# Reading the interface between a minibinder and MazF

A tyrosine sits in a loop of the mRNA interferase MazF, just after a phenylalanine and a proline. Its side chain has a double character, with a flat, greasy ring that ends in a hydroxyl able to form hydrogen bonds. MazF, a bacterial toxin that cuts RNA, is the target here for an 83-residue minibinder.

Target sequence: MPTFEKGAVVRVPFPYTDRNTRQHRPALVVSNGGVGEDGALVWVVMITSAENRPWQGDIPFNDSFQDAGLPAPSVVRPCKIAAIEARHAERIGDVSPAMLREVESVIRRLLNL

Starting binder: MKKELTLEEKIKIGEELFELFLKNKNLSKAALLIPTNYLILAYAFATGKKTVSKSELRKFAKKIKPKYRKYFLENIDIIFEDN

Modelled complex:
């Protein structure tokens, strides 16, 4: 079973009304190791194009998107937090520790932690 | 290769996450997006669909216990924004 550390950038299934024939999008892992009874889940926040309508709490990659394994300018969108099956994810990169810390700060405010 | 969990088994997992988060009074209701997204993906994989609509998910919600169904239905509008 694949495991992911927080800060990993992964491709995950994303079936929400996207007419693209490939239903995978990048996401940022925000959990440590497996979550759930058998460690089969990972918690992610979605990554989307920087050209999309901005949401409050979006965190831009700016010039660092290539370093994270992303093909285009992108933002992390903590409001689209999800649990996914780890076996459906494929690692494509990492974010910097500083960016991970910023994302975690937004998640704490979002979840009232 | 291990057997994929059934949709019914995944529904129970999502409901357990709903219950866990609802019991924590300090936790924002935004946390309920986590089990909501899990269940949407579980439905999509079980049906083989590349995309799912809110209409389908409203029908699917009938398989979720009423206690959690109302939160699932509220959250699908949020999740589908800008998709």
């Amino acid at each position: 079973m694949p495991t992911f550390e927080k800060g990993a950038v992964v491709r995950v299934p994303f079936p929400y009304t996207d007419r693209n024939t490939r239903q995978h999008r990048p996401a940022l892992v925000v959990s440590n190791g497996g979550v759930g009874e058998d460690g089969a889940l990972v918690w992610v926040v979605m990554i989307t194009s920087a050209e999309n309508r901005p949401w409050q709490g979006d965190i831009p990659f700016n010039d660092s998107f290539q370093d994270a394994g992303l093909p285009a300018p992108s933002v992390v969108r903590p409001c689209k937090i999800a649990a996914i099956e780890a076996r459906h994810a494929e690692r494509i990169g990492d974010v910097s520790p500083a960016m991970l810390r910023e994302v975690e700060s937004v998640i704490r405010r979002l979840l009232n932690l | 290769m291990k057997k994929e969990l059934t949709l019914e088994e995944k529904i129970k997992i999502g409901e357990e996450l709903f219950e866990l988060f609802l019991k924590n009074k300090n936790l924002s209701k935004a946390a309920l997006l986590i089990p909501t997204n899990y269940l949407i993906l579980a439905y999509a994989f079980a049906t083989g669909k590349k995309t799912v609509s809110k209409s389908e998910l409203r029908k699917f919600a009938k398989k979720i216990k009423p206690k959690y169904r109302k939160y699932f239905l509220e959250n699908i509008d949020i999740i589908f924004e800008d998709n």

All the structures and binding outcomes below are computed predictions, and none has been measured. Each mutant is built on the working design, the best so far, and is compared with it. Changes always refer to the binder, which at the outset has no reliable predicted position on MazF.

## The binder's loops and helix 2

The first mutant, D82E, ranks about level with the starting design and is not kept. It lengthens an acidic side chain in the binder's C-terminal tail by one carbon. Neither version docks convincingly, so there are no contacts to compare.

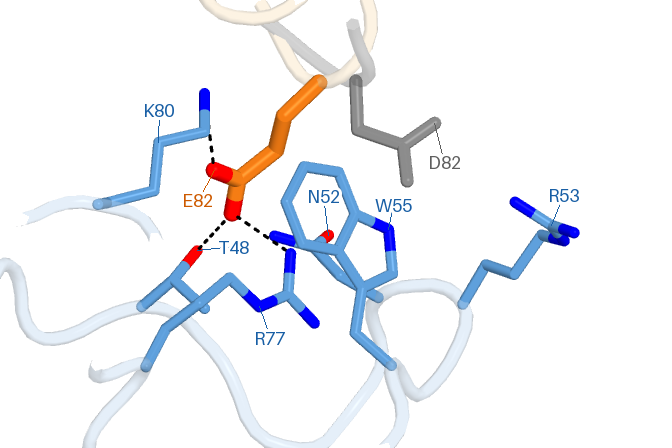
D82E near target Arg53, Trp55 and Arg77, with the old side chain in gray, the new one in orange and target residues in blue. Here and below, any dashes link polar atoms that lie close in one sampled model; only those that persist from model to model count as bonds in the text.

K50V also leaves the ranking where it was. A flexible, positive loop residue becomes small and hydrophobic, but the binder's placement stays uncertain and the lysine remains.

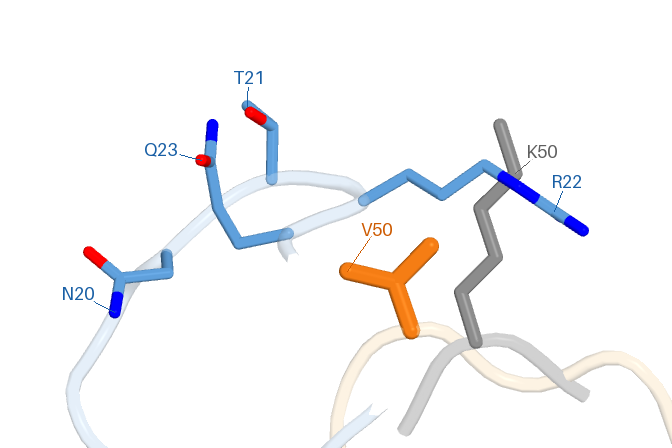
K50V beside target Thr21, Arg22 and Gln23.

L41D+F45E+D82E ranks lower. Alongside the tail change, it turns two hydrophobic residues of helix 2 into acids. Losing greasy surface may hurt, though no trustworthy complex exists to confirm that.

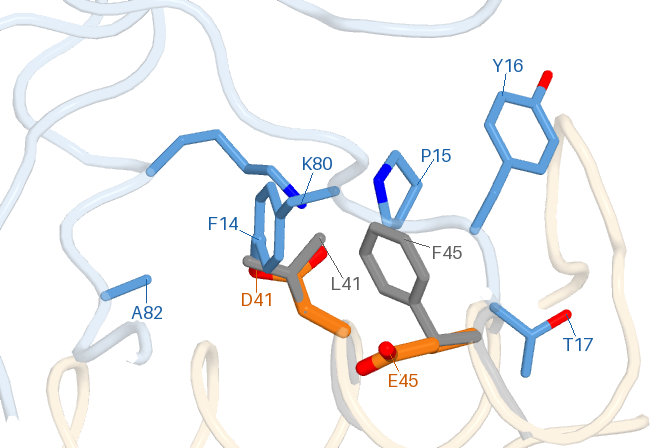
L41D and F45E near target Phe14, Pro15 and Tyr16, with the old binder laid onto the new pose.

E4Y+I34K+D82N ranks worse as well. It removes a negative charge near each end of the binder and replaces a helix 2 isoleucine with lysine. With the docking still unresolved, contacts cannot explain the drop.

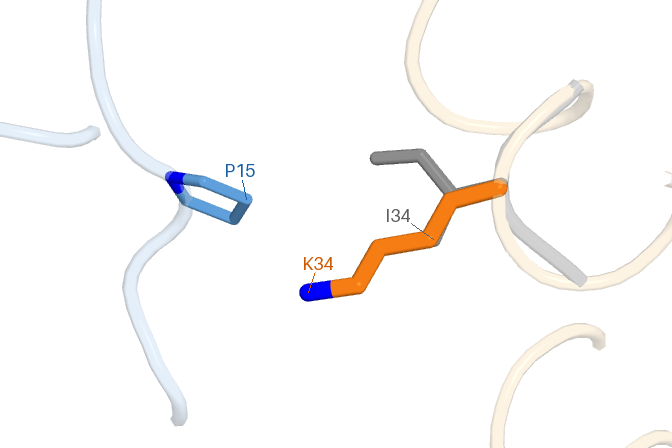
I34K near target Pro15, with the old binder overlaid on the new pose.

## Helix 4 and the tail

I79F ranks far higher and becomes the working design. The binder now takes up a well-defined position, with Phe79 of its helix 4 resting against the target's loop tyrosine, Tyr16. A phenyl ring offers a broader, flatter face than isoleucine, and that aromatic pairing plausibly settles the complex.

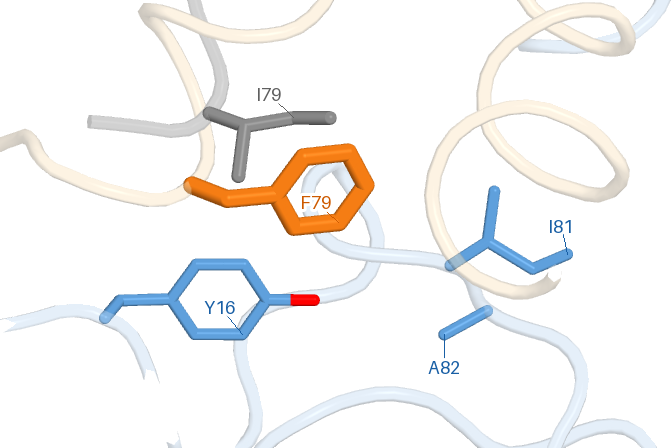
I79F with target Tyr16, Ile81 and Ala82.

L17A+L33F+F80A ranks far lower, and the defined docking disappears. Beforehand, binder Phe80 lies against target Tyr16 and binder Leu33 against target Ile81, while Leu17 in helix 1 makes no lasting contact with MazF. Removing a ring, crowding a snug spot or loosening the binder's own fold could each contribute.

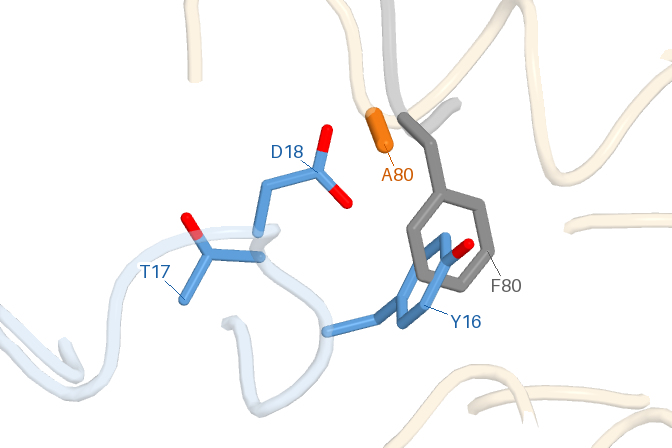
F80A beside target Tyr16, Thr17 and Asp18.

With D82Y, the design ranks far worse. The binder's aspartate forms a salt bridge with target Arg53, a hydrogen bond to target Trp55 and a backbone hydrogen bond to target Arg77. Tyrosine still touches these residues but makes none of those bonds, and contacts shift along helix 2 as well. This basic patch appears to suit a small acid better than a large ring.

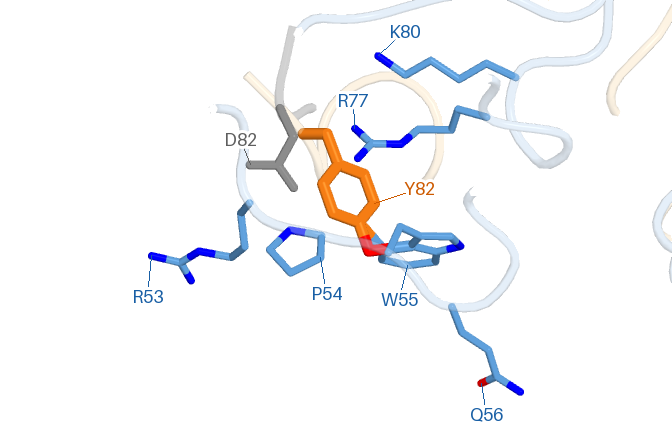
D82Y among target Arg53, Trp55 and Arg77.

## The N terminus and the nonpolar contacts

K2R+I34Y+V52W ranks much lower, leaving no dependable complex. In the working design, binder Ile34 nestles among target Trp43, Ile81 and Ala83. Binder Val52 leans on target Pro15, with a hydrogen bond between their backbones, while binder Lys2 only grazes target Asp38. Bulky aromatics may simply not fit at 34 or 52.

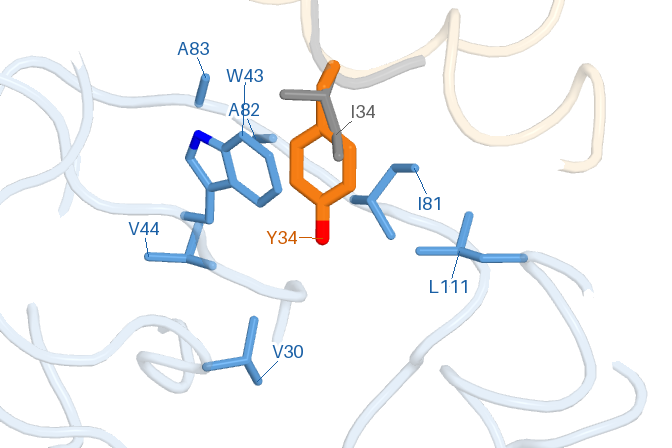
I34Y among target Trp43, Ile81 and Ala83.

On its own, K2R ranks about the same as the working design and is not carried forward. The arginine gains a salt bridge to target Asp38 and a backbone hydrogen bond to target Arg87, yet these bring no net benefit. This points to I34Y, V52W or both as the trouble in the previous mutant.

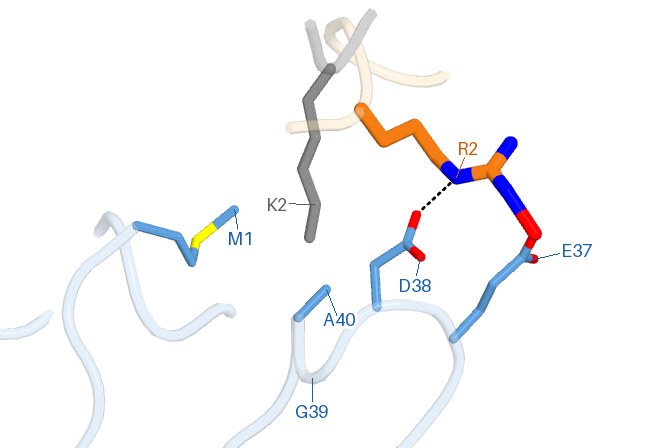
K2R near target Glu37 and Asp38.

F80Q ranks far lower. The binder's phenylalanine lies against target Tyr16, whereas glutamine meets the neighboring Thr17. Binder Asn37 and Ile40 lose their contacts with that tyrosine too, suggesting that the ring at 80 helps hold a whole cluster around it.

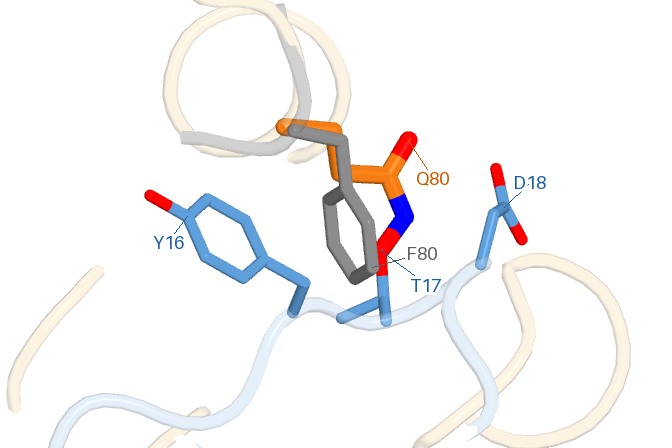
F80Q with target Tyr16 and Thr17.

The helix 2 change A30W ranks worse. Tryptophan retains alanine's contact with target Leu110 and reaches target Cys79, hydrogen bonding to its backbone. The added contacts do not explain the decline, though so large a side chain may be awkward to accommodate here.

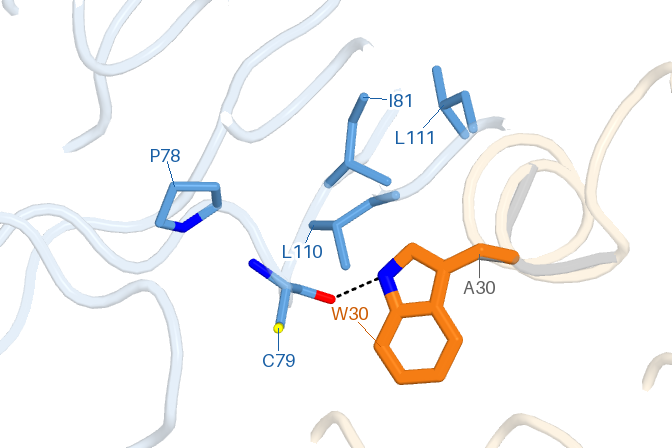
A30W near target Cys79, Ile81 and Leu110.

## Along helix 2 and out to the flanking loops

L41I ranks higher and joins the working design. Leucine at this helix 2 position touches target Pro15. Isoleucine reaches target Pro13 as well, and binder Ala44 now meets Pro15 too. The two side chains are the same size, so the gain probably comes from shape, with a branch nearer the backbone fitting the proline rings more closely.

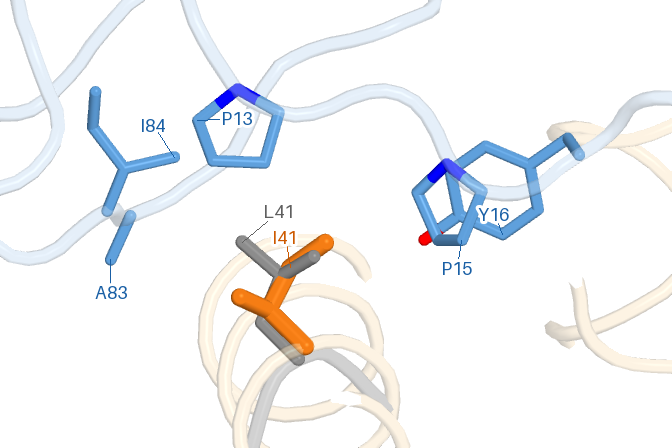
L41I beside target Pro13 and Pro15.

E4Y, now tried alone, ranks lower. Glu4 in the binder's N-terminal loop makes a salt bridge with target Arg87, although it also lies near the like charge of target Glu85. Tyrosine merely rests against the arginine. The salt bridge seems to be worth more than relief from that repulsion.

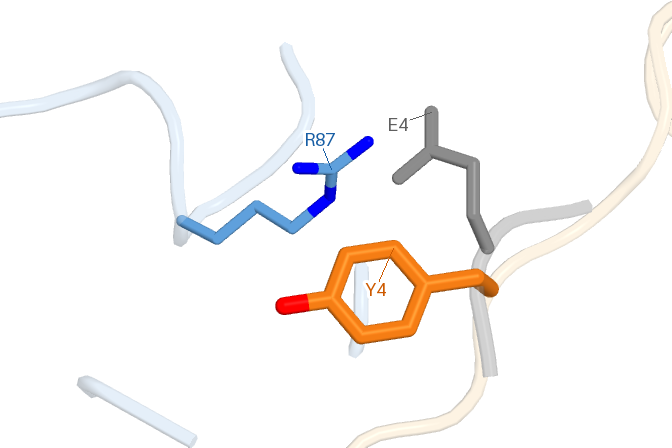
E4Y next to target Arg87.

S28K ranks much worse. Binder Ser28, in the loop before helix 2, hydrogen bonds to the backbone of target Leu110. Lysine bonds to the backbone of target Arg109 instead, while the main-chain link to target Leu111 survives. Nearby, binder Leu33 loses touch with target Ile81. A short hydroxyl side chain may seat this end of the helix in a way that a long lysine cannot.

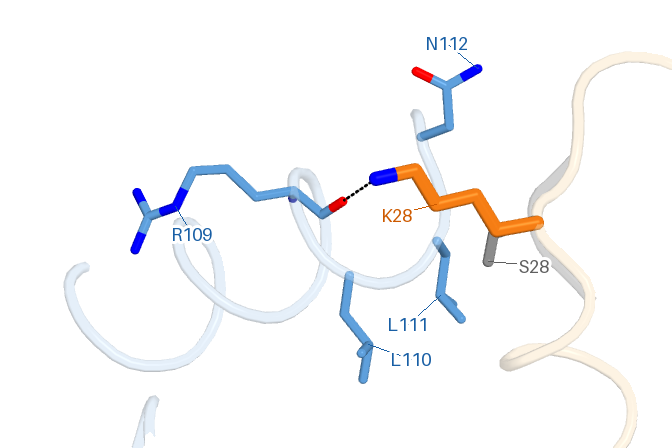
S28K with target Arg109, Leu110 and Leu111.

F45L ranks better and is kept. The smaller helix 2 residue gives up phenylalanine's contact with target Pro13 but stays against target His88. New hydrogen bonds appear elsewhere, from the backbone of binder Lys3 to target Arg87, from binder Glu4 to target His88, and from binder Tyr38 to target Glu85. Trimming the ring may let the binder settle closer to this stretch of MazF.

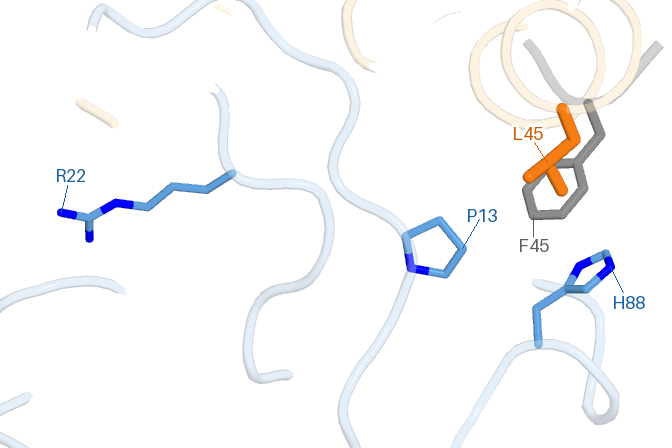
F45L near target Pro13 and His88.

## The tail and the center of the interface

I13V+I78M+D82K ranks far lower. Methionine at 78 preserves the contact with target Trp55, and valine at 13 loses only a faint brush with target Leu41. Lysine at 82, however, abandons the aspartate's entire network, including the salt bridge to target Arg53. Charge reversal beside a basic patch is the likeliest cause, consistent with D82Y, though it is not isolated here.

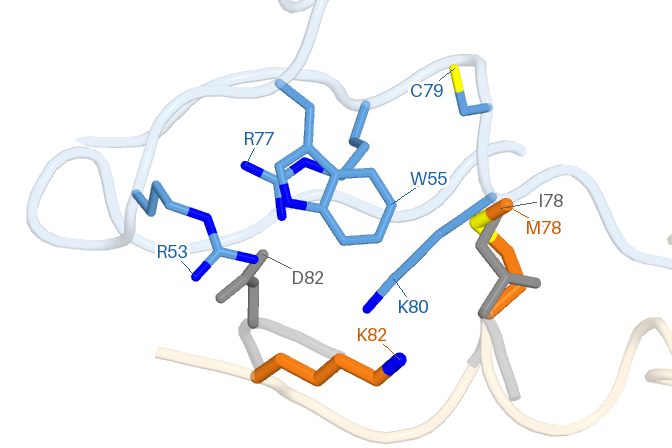
D82K and I78M near target Arg53, Trp55 and Lys80.

L27R+L33W+Y38H ranks far worse, and the binder can no longer be placed reliably. In the working design its Leu27 touches target Leu113, its Leu33 touches target Ile81, and its Tyr38 spans target Leu41, Ala83 and Glu85, hydrogen bonding to the glutamate. New charge, extra bulk and a smaller, more polar ring could all disturb these largely nonpolar contacts.

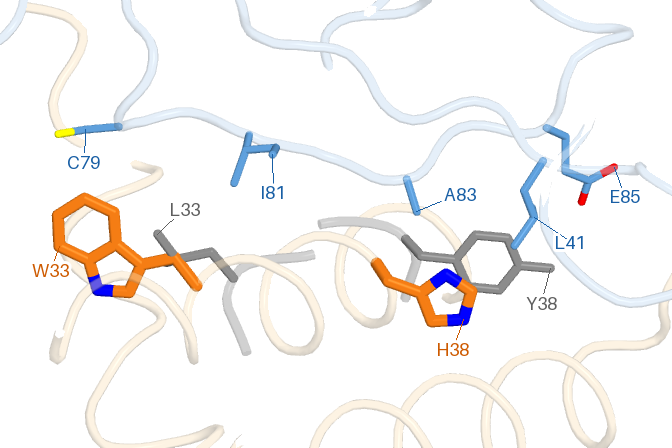
Y38H and L33W with target Leu41, Ile81 and Glu85.

L27D+Y38D+D82N likewise ranks much lower, with no clear docking. Aspartates replace the residues that cover target Leu113 and Leu41, and the one at 38 would sit near target Glu85, a like charge. Asparagine at 82 cannot form the salt bridge to target Arg53. The share of each change is unknown.

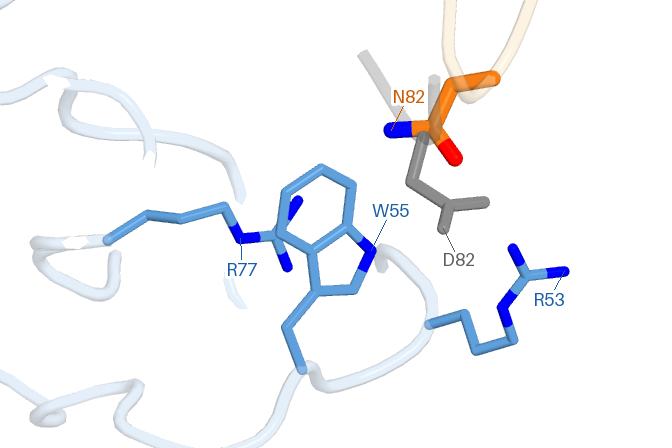
D82N beside target Arg53, Trp55 and Arg77.

E16R+L20M+N37S ranks higher and becomes the working design. In helix 1, binder Arg16 forms a salt bridge with target Glu37, where the old glutamate had no stable partner. Position 20 has no steady contact before or after. In helix 2, binder Ser37 stays against target Ala82 but trades asparagine's hydrogen bond to target Tyr16 for one to the backbone of target Ala83. Meanwhile, binder Glu4 loses its bond to target His88, and binder Tyr38 lets go of target Glu85. Either new interaction could outweigh those losses, but no single change can take the credit.

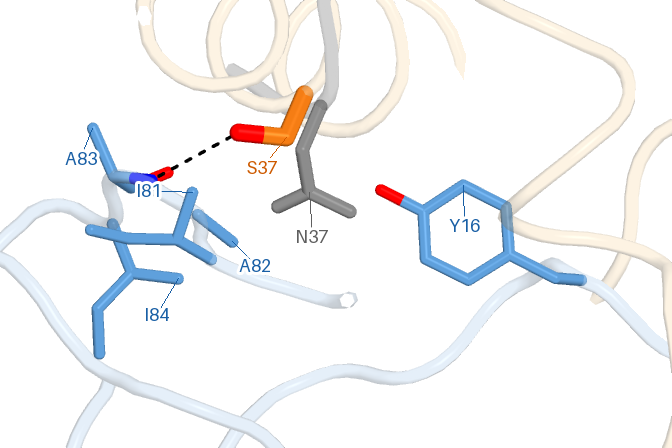
N37S with target Tyr16, Ala82 and Ala83.

## The whole interface

That mutant is the best design overall. It carries E16R+L20M+N37S+L41I+F45L+I79F, ranks far higher than the start and has a confidently predicted interface.

Final binder: MKKELTLEEKIKIGERLFEMFLKNKNLSKAALLIPTSYLIIAYALATGKKTVSKSELRKFAKKIKPKYRKYFLENIDIFFEDN

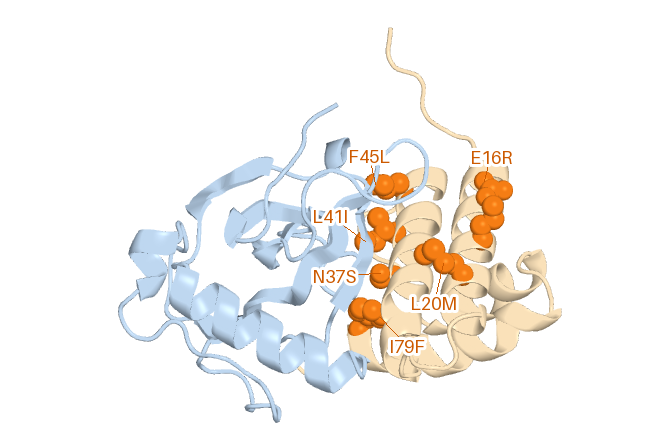
The final complex, with MazF in pale blue, the binder in pale orange and side chains that differ from the start as orange spheres.

## What MazF wants from a binder

The predictions favor aromatic rings around target Tyr16, supplied by binder Phe79 and Phe80 with Ile40 alongside. They also favor aspartate at binder position 82, facing target Arg53 and Trp55.

Along helix 2, the modelled preference is for modest hydrophobic side chains: Ala30 at target Leu110, Ile41 at target Pro13 and Pro15, and Leu45 at target His88. Binder Leu33 and Ile34 near target Ile81, Tyr38 at target Leu41, and the loop residue Val52 at target Pro15 also look worth keeping, though they are only changed in combinations.

Among the binder's polar positions, the predictions favor serine at 28 to meet the target backbone and glutamate at 4 to pair with target Arg87. Binder Arg16, Met20 and Ser37 are supported only as a set.

The changes to avoid, on these predictions, are a polar replacement for the ring at 80, loss of the acid at 4 or 82, a long side chain at 28, and added aromatic bulk on the contact face of helix 2.